# Side-chain edits in a minibinder against a Roseburia cell wall-binding protein

The target was a cell wall-binding protein from Roseburia.

Target sequence: MKKQFMEKHFWKTAACLGLMAVTLAGSNKITAEAHTAHITGELKTENGVQYLYSEGQKVINDFVFDGTYTYYAQADGTPMKDRLSYHPDGEHIIYFDENGHEVFNKFQYCEAVGYTCYFDSQGYIYKDQITFVDSVPYYLNANGKMEDSGWFYFANGKDCGFADTDGTLRNNGFSYDPWGRVVFYNWNGIVARGIISDGVYLYNMDYYDGHFLDGFSIEDVLPN

Starting binder sequence: SLKIVIMFLENSIKLEKKQTELISKGSQLLSLYIDTVKAVEDDMSDKEYDRIDAEFEKKSDKLKKEIFKLMNEIIQIASIMQRNLDAIVAELQ

Predicted complex (target, then binder):
């Protein structure tokens, strides 16, 4: 009974507490990482058209922060909306929603490409990365697309995962692969390969595709 | 500006409150798990096990949802505070 309970609940509980710890640590690093400030300003509506202003002057071709939201003022002073764009650094991709707010730390359906993307704490698109929302893992592929179509390979070409149609990765337990074989999905959605353990049993998972081969009691294999 | 400084300070207070709530909920989830493991006995009837397991799932799911909500709020508050601080530092230079 006790082993059964632990096998069912251990990994999900541990994953939740682990993500909590990461969130707390990350939120305490506010002062260490910021070096570029945008000009401060506000969005004003004039004759039904929104413009960005700073100190009474229209902003053109620059970012504007109003204390809550970040905008990009286009050449005519209007906020960029519903658009993926390269950041001025020429490297990162950013997004502005239907209200002109830059997207941070969340999923966004991007009409320009027709799929859902994720943007990090600096507003940069995720590529080839796992992210967690409400303790559920998701994977953004090389194109920045959220995986949502079943079995896939991670960027290293070796690790596998399974994404449901809403993008959620299977995680934290034994389940099936698309071929009906037993696999173990780790807390981050990566299918386990090789020997894994729950503290009572050892499980031998295939090195290449992670399907279950056999299992042993730790008491039966421990040396004295 | 003074406005941005006030917003940063207000968000700092809110962040600390949410972090405290998150730690409290996490402690409750950990205690719930440990206490439930101790309460499960290997010779327990299937009926009693199913009752304990169902009660754990109900309580842990509620705590997990509250934890995830707090984590999302903390992430959003911290993101805004980072931009507040960038603006404040730029004004001082």
């Amino acid at each position: 009974m006790k082993k059964q309970f632990m096998e069912k609940h251990f990994w999900k509980t541990a994953a939740c507490l682990g993500l909590m710890a990461v969130t707390l640590a990350g939120s305490n690093k506010i002062t260490a990482e910021a070096h570029t400030a945008h000009i401060t300003g506000e969005l004003k509506t004039e004759n039904g058209v929104q413009y960005l202003y700073s100190e009474g002057q229209k902003v053109i071709n620059d970012f504007v922060f109003d204390g809550t939201y970040t905008y990009y003022a286009q050449a005519d002073g209007t906020p960029m909306k519903d658009r993926l764009s390269y950041h001025p650094d020429g490297e990162h991709i950013i997004y502005f929603d239907e209200n002109g707010h830059e997207v941070f730390n969340k999923f966004q359906y991007c009409e320009a490409v027709g799929y859902t993307c994720y943007f990090d704490s600096q507003g940069y698109i995720y590529k080839d990365q796992i992210t967690f929302v409400d303790s559920v893992p998701y994977y953004l592929n090389a194109n920045g697309k959220m995986e949502d179509s079943g079995w896939f390979y991670f960027a290293n070409g070796k690790d596998c995962g399974f994404a449901d149609t809403d993008g959620t990765l299977r995680n934290n337990g034994f389940s099936y692969d698309p071929w009906g074989r037993v696999v173990f999905y780790n807390w981050n959605g990566i299918v386990a390969r090789g020997i894994i353990s729950d503290g009572v049993y050892l499980y031998n998972m295939d090195y290449y595709d992670g399907h279950f081969l056999d299992g042993f009691s730790i008491e039966d294999v421990l040396p004295n | 500006s003074l406005k941005i400084v006030i917003m940063f300070l207000e968000n700092s207070i809110k962040l600390e409150k949410k972090q405290t709530e998150l730690i409290s909920k996490g402690s409750q989830l950990l205690s719930l798990y440990i206490d439930t493991v101790k309460a499960v006995e290997d010779d327990m009837s299937d009926k009693e096990y199913d009752r304990i397991d169902a009660e754990f799932e109900k309580k842990s799911d509620k705590l997990k949802k509250e934890i995830f909500k707090l984590m999302n709020e903390i992430i959003q508050i911290a993101s805004i505070m980072q931009r507040n601080l960038d603006a404040i530092v730029a004004e001082l230079q």

All structures and binding effects described here were inferred by computation, not observed in experiments.

## The binder's helices and the target's N-terminal region

The first trial changed M to I at position 71 and Q to S at position 82, and predicted binding was stronger. In the binder's second helix, M71 had lain against target L19, M20 and T23; isoleucine stayed against L19 and T23. Q82 had rested on target I30, which serine only grazed, while binder D86 gained hydrogen bonds to target H35 and H38. Neither edit could be credited alone. Both were carried forward in the parent sequence, the best design so far and the basis for the next trial.

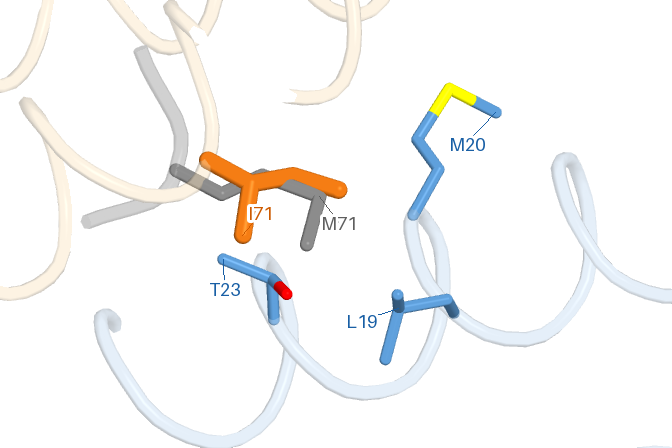
M to I at position 71 beside target L19, M20 and T23, with the old side chain in gray, the new one in orange and target residues in blue. Dashes in these pictures mark polar contacts in a single prediction; the text follows the consensus of the predictions, so the two can differ.

With L to A at position 15 and R to Y at position 83, predicted binding was much weaker. L15, in the first helix, had only brushed target S27 and I30, whereas R83 had lain against target F65 and F104 and hydrogen-bonded to the backbone of target S121. The complex could not be modelled reliably, so the cause remained uncertain.

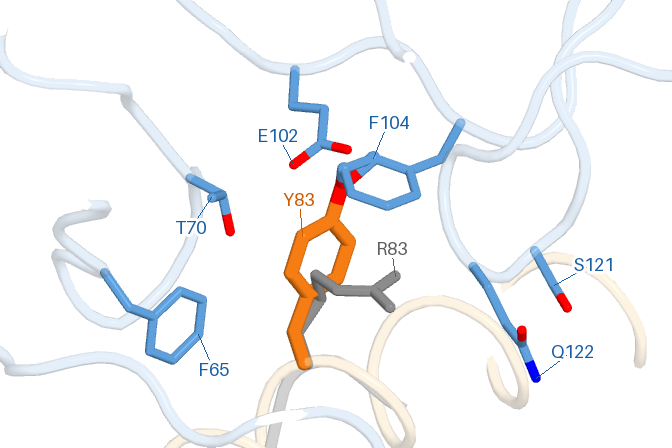
R to Y at position 83, with target F65, F104 and S121.

An edit of F to L at position 56 was predicted to diminish binding. Leucine met the same target residues, F5 and H9, although neighbouring contacts shifted and binder Y33 lost touch with target F5. A broad aromatic face may suit these two rings better than a smaller aliphatic group.

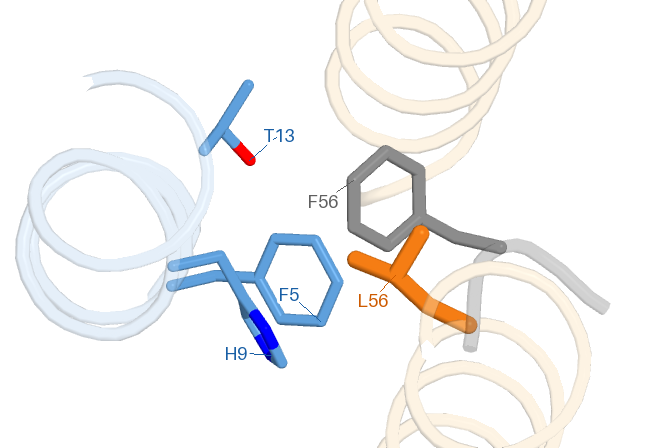
F to L at position 56, with target F5, H9 and T13.

After I to L at position 23 and S to D at position 82, predicted affinity was far lower. Both residues at position 23 touched target L24. Aspartate went beyond serine's glancing contacts, meeting target H35 and hydrogen-bonding to the backbone of target T31. These contacts did not explain the decline, though partly burying a charge may have been costly.

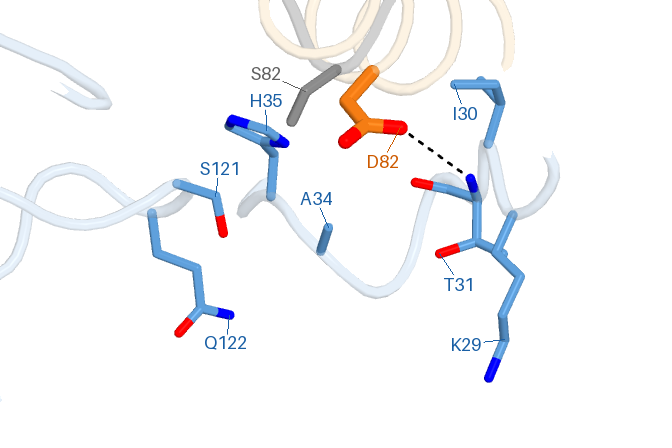
S to D at position 82, with target I30, T31 and H35.

Changing F to W at position 56 left predicted binding essentially unchanged. Tryptophan retained target F5 and H9 and added a hydrogen bond to H9, while binder D53 loosened its contact with target K8. Together with the leucine result, this suggested that aromatic character mattered more than the extra bond. The parent sequence kept phenylalanine.

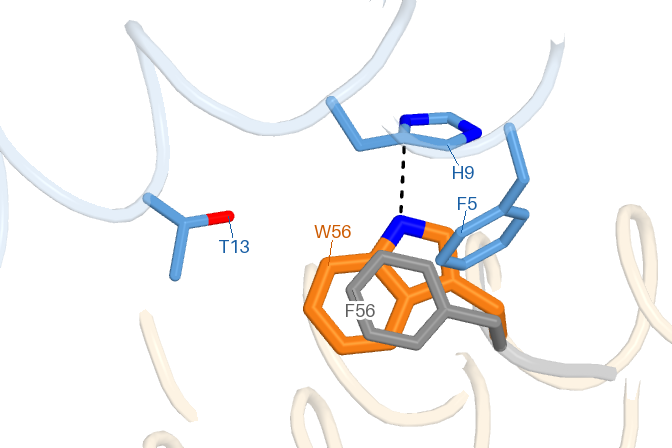
F to W at position 56, with target F5, H9 and T13.

The variant with F to Q at position 56 and I to L at position 71 was predicted to bind far more weakly. Glutamine reached target F5 but no longer H9, and the salt bridge from binder E57 to target K8 disappeared. Leucine kept target T23 but exchanged L19 for M20. Loss of the ring was a plausible cause, although the second edit may have contributed.

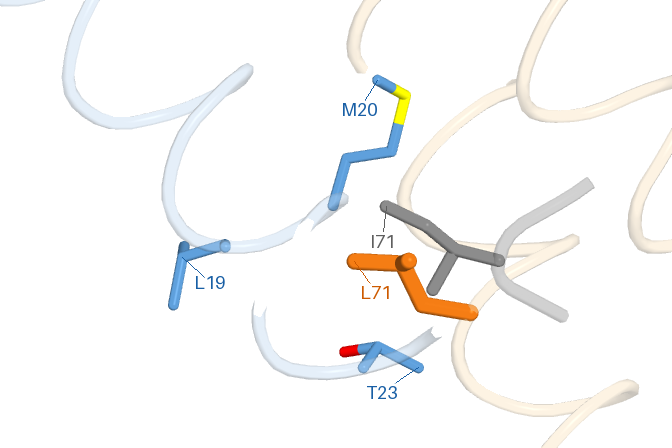
I to L at position 71, with target L19, M20 and T23.

## The binder's C-terminal end and the surface around target F65

The edit of N to Q at position 84 was predicted to boost binding greatly. Asparagine had scarcely reached target F65. Glutamine, longer by a methylene group, rested against that ring and hydrogen-bonded to the backbone of target G67, and binder Q76 gained a bond to the backbone of target F104. The extra reach probably let the neutral amide serve both neighbours. Q84 entered the parent sequence.

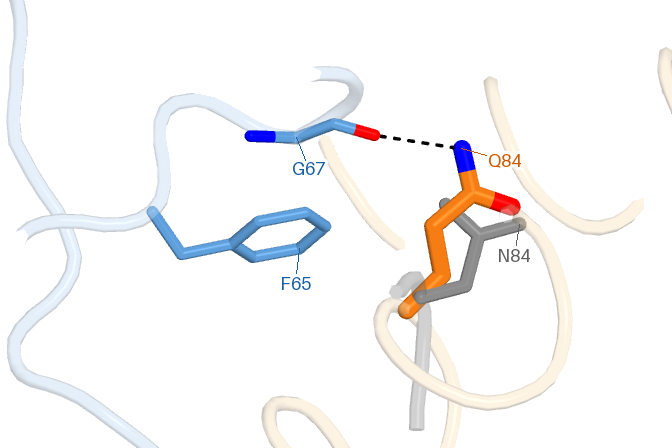
N to Q at position 84, with target F65 and G67.

Predicted binding was reduced by L to K at position 85. Leucine had covered target I30, T31 and A32; lysine kept only A32 of these and hydrogen-bonded to the backbone of target E33. The new bond apparently did not repay the lost nonpolar contact.

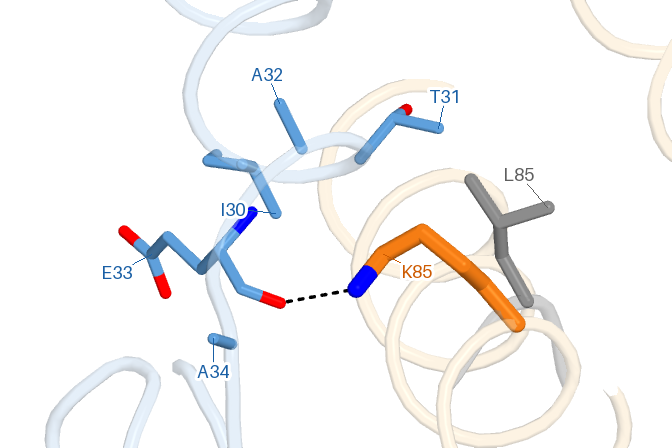
L to K at position 85, with target I30, T31, A32 and E33.

Combining Q to K at position 84 with E to F at position 91 made predicted binding much weaker. Lysine still lay against target F65, but the bond to target G67 was gone, as was that from binder Q76 to target F104. Neither residue at position 91 engaged the target consistently, which pointed to position 84 without isolating it.

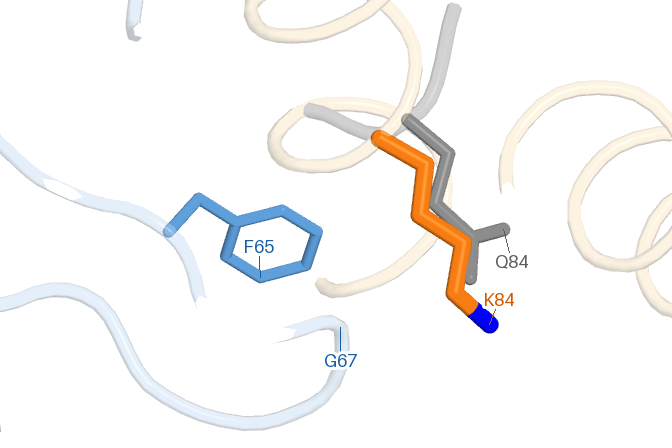
Q to K at position 84, with target F65 and G67.

For Y to H at position 49 together with R to H at position 83, predicted affinity was lower. Y49, in the second helix, had spanned target M1, Q4 and F5 and hydrogen-bonded to the F5 backbone, whereas the smaller histidine reached only M1. H83 preserved arginine's contacts with target F65 and F104, making position 49 the likelier cause.

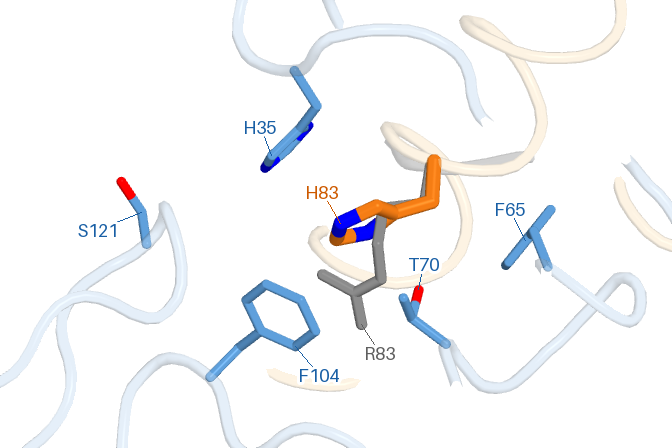
R to H at position 83, with target F65 and F104.

## The binder's long helical face

A design carrying E to L at position 57 and F to Y at position 68 was predicted to bind more tightly. Leucine stayed against target H9 but gave up glutamate's salt bridge to target K8. Tyrosine kept phenylalanine's contacts with target C16, L19, D134 and S135, adding hydrogen bonds to S135 and the D134 backbone. Its hydroxyl seemed well suited to this border between a nonpolar helix and a polar loop, though the edits were not tested separately. Both joined the parent sequence.

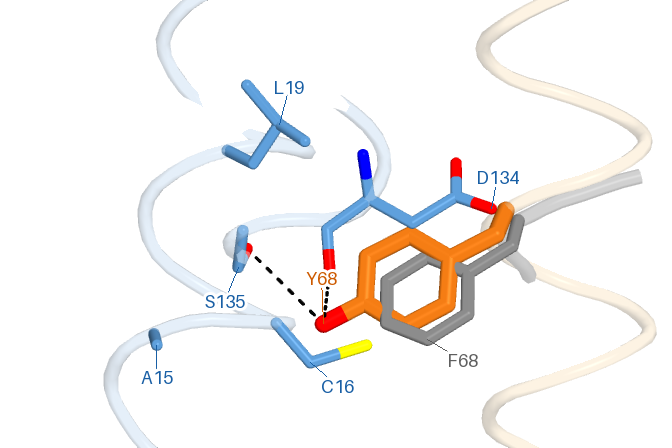
F to Y at position 68, with target C16, L19, D134 and S135.

Predicted binding was greatly reduced after Q to Y at position 19 and Y to R at position 33, both in the first helix. Y19 retained glutamine's contact with target L24 and its hydrogen bond to S27, but not the bond to N28. Y33 had sat among target F5, H9, F10 and T13, while arginine merely skimmed F10 and T13. A flexible, charged chain was probably a poor substitute in that aromatic cluster.

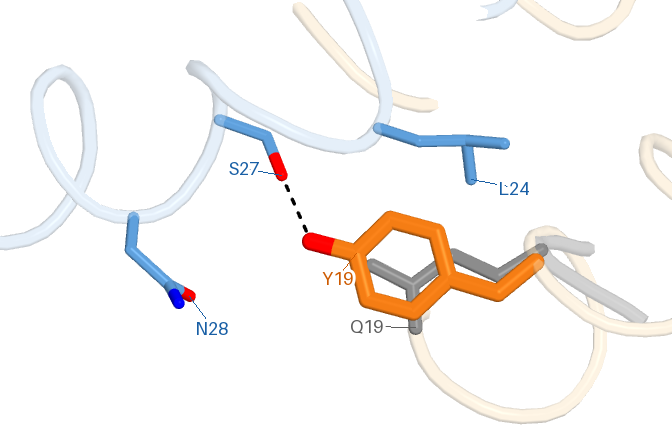
Q to Y at position 19, with target L24, S27 and N28.

The pairing of V to M at position 37 with N to L at position 72 was predicted to diminish binding. Methionine reproduced valine's contacts with target K2, F5 and M6. Leucine could not supply asparagine's hydrogen bond to target D134, and binder Y68 also lost its bond to target S135. Disruption of this polar network was the more evident explanation.

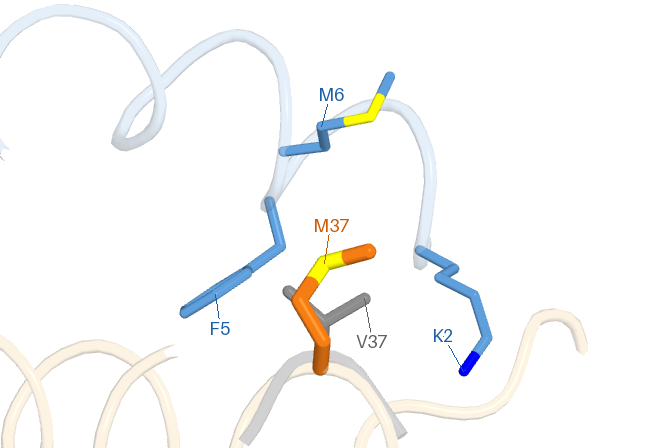
V to M at position 37, with target K2, F5 and M6.

With G to K at position 26 and L to F at position 57, predicted affinity was much lower. Glycine had lightly touched target L17 and M20. Lysine pressed against L17 and hydrogen-bonded to its backbone, but binder Q19 lost its hold on target L24, S27 and N28. F57, unlike leucine, had no lasting contact with target H9. Added bulk at position 26 may have pushed the helices apart.

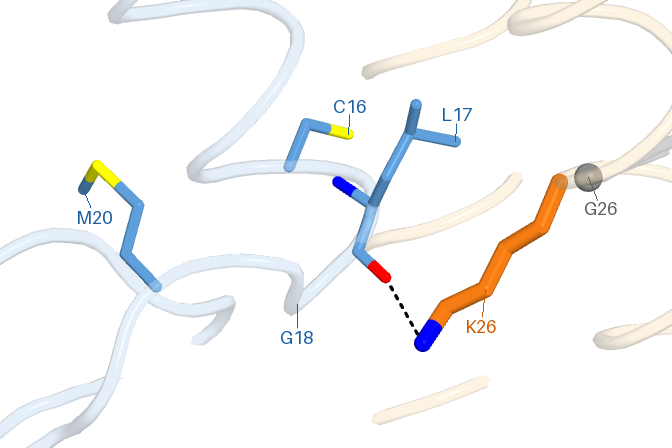
G to K at position 26, with target L17 and M20.

## The ends and edges of the interface

Edits of D to E at position 53 and V to L at position 89 gave weaker predicted binding. Glutamate preserved the salt bridge to target K8 and the hydrogen bond to H9, and also touched F5, but binder Y49 lost its bond to the F5 backbone. V89 had rested on target A32 and A34, whereas leucine only brushed A32. Either longer side chain may have disturbed a close fit.

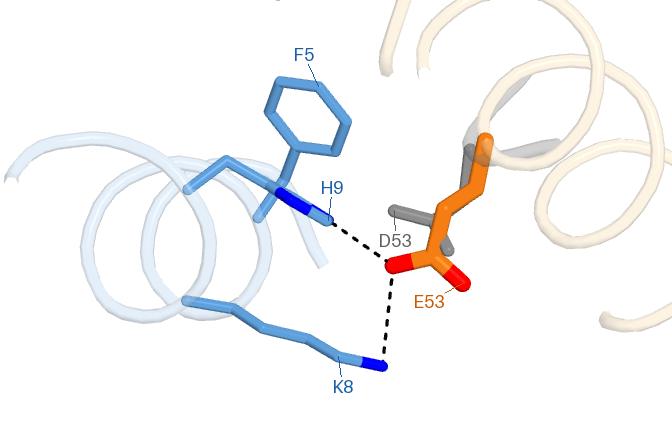
D to E at position 53, with target F5, K8 and H9.

Predicted binding was also reduced by A to E at position 87. Alanine had touched target F65; glutamate additionally met target A37 and H38 and hydrogen-bonded to the H38 backbone. However, binder V89 and A90 lost target A34, suggesting that the larger, charged residue gained its contacts at its neighbours' expense.

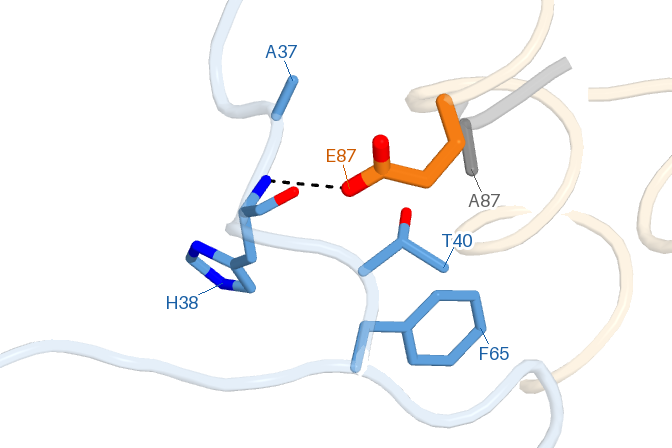
A to E at position 87, with target A37, H38 and F65.

The variant with D to G at position 42 and Q to R at position 84 was predicted to bind much more weakly. D42, in the loop between the binder's helices, had hydrogen-bonded to the backbone of target M1 and K2. Glycine lost these bonds, and the backbone bonds from binder V37 and V40 to target K2 also vanished. Arginine kept glutamine's contacts with target F65 and G67 and added a bond to T68. The loop edit looked more damaging, although a penalty for positive charge at position 84 remained possible.

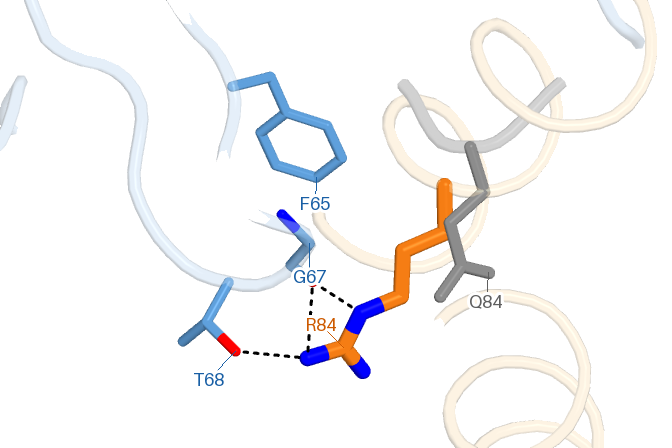
Q to R at position 84, with target F65, G67 and T68.

Predicted binding was about unchanged by D to E at position 46 and I to V at position 75. Either acid at position 46 only grazed target M1, and valine touched target N105 as isoleucine had. Both conservative edits seemed tolerated, but neither was retained.

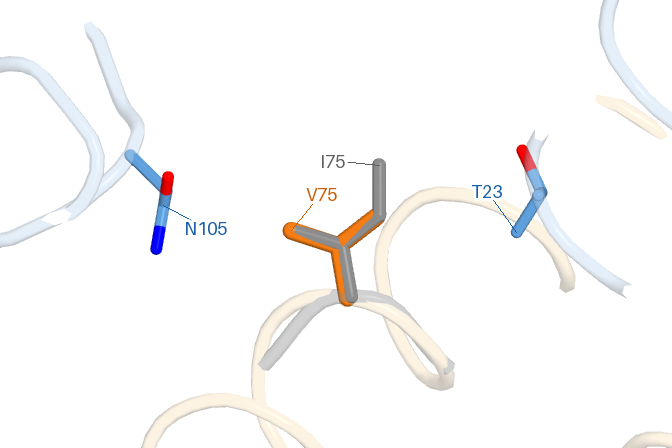
I to V at position 75, with target T23 and N105.

## What the predictions favor at this interface

The best design carried E to L at position 57, F to Y at position 68, M to I at position 71, Q to S at position 82 and N to Q at position 84. Its complex was modelled with confidence, and its predicted binding was much stronger than that of the starting binder.

Final binder sequence: SLKIVIMFLENSIKLEKKQTELISKGSQLLSLYIDTVKAVEDDMSDKEYDRIDAEFLKKSDKLKKEIYKLINEIIQIASIMSRQLDAIVAELQ

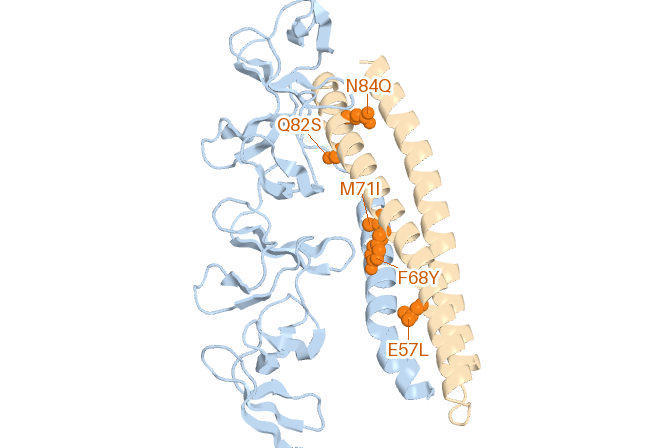
The whole final complex, with the target in pale blue, the binder in pale orange and side chains that differ from the start as orange spheres.

The clearest preferences came from single edits. The predictions favored glutamine over asparagine at binder position 84, reaching target F65 and the G67 backbone, and an aromatic residue at 56, against target F5 and H9. They also favored nonpolar leucine at 85, over target I30 to A32, and small alanine at 87.

Paired edits gave more tentative guidance. Around the target's N-terminus, the predictions favored tyrosines at binder positions 33 and 49, aspartate at 42 for backbone hydrogen bonds, and leucine at 57. In the middle, they favored glutamine at 19, glycine at 26 and isoleucine at 71 along the target's helical surface, with Y68 and N72 bonding to the target loop at D134 and S135. Serine at 82 and arginine at 83 belonged to the preferred C-terminal arrangement.

On these predictions, a design should avoid removing rings near target F5, placing charges at binder positions 82, 84, 85 or 87, and enlarging residues at close approaches such as 26 and 89. An added hydrogen bond was no guarantee of higher predicted affinity, especially when neighbouring contacts were given up for it.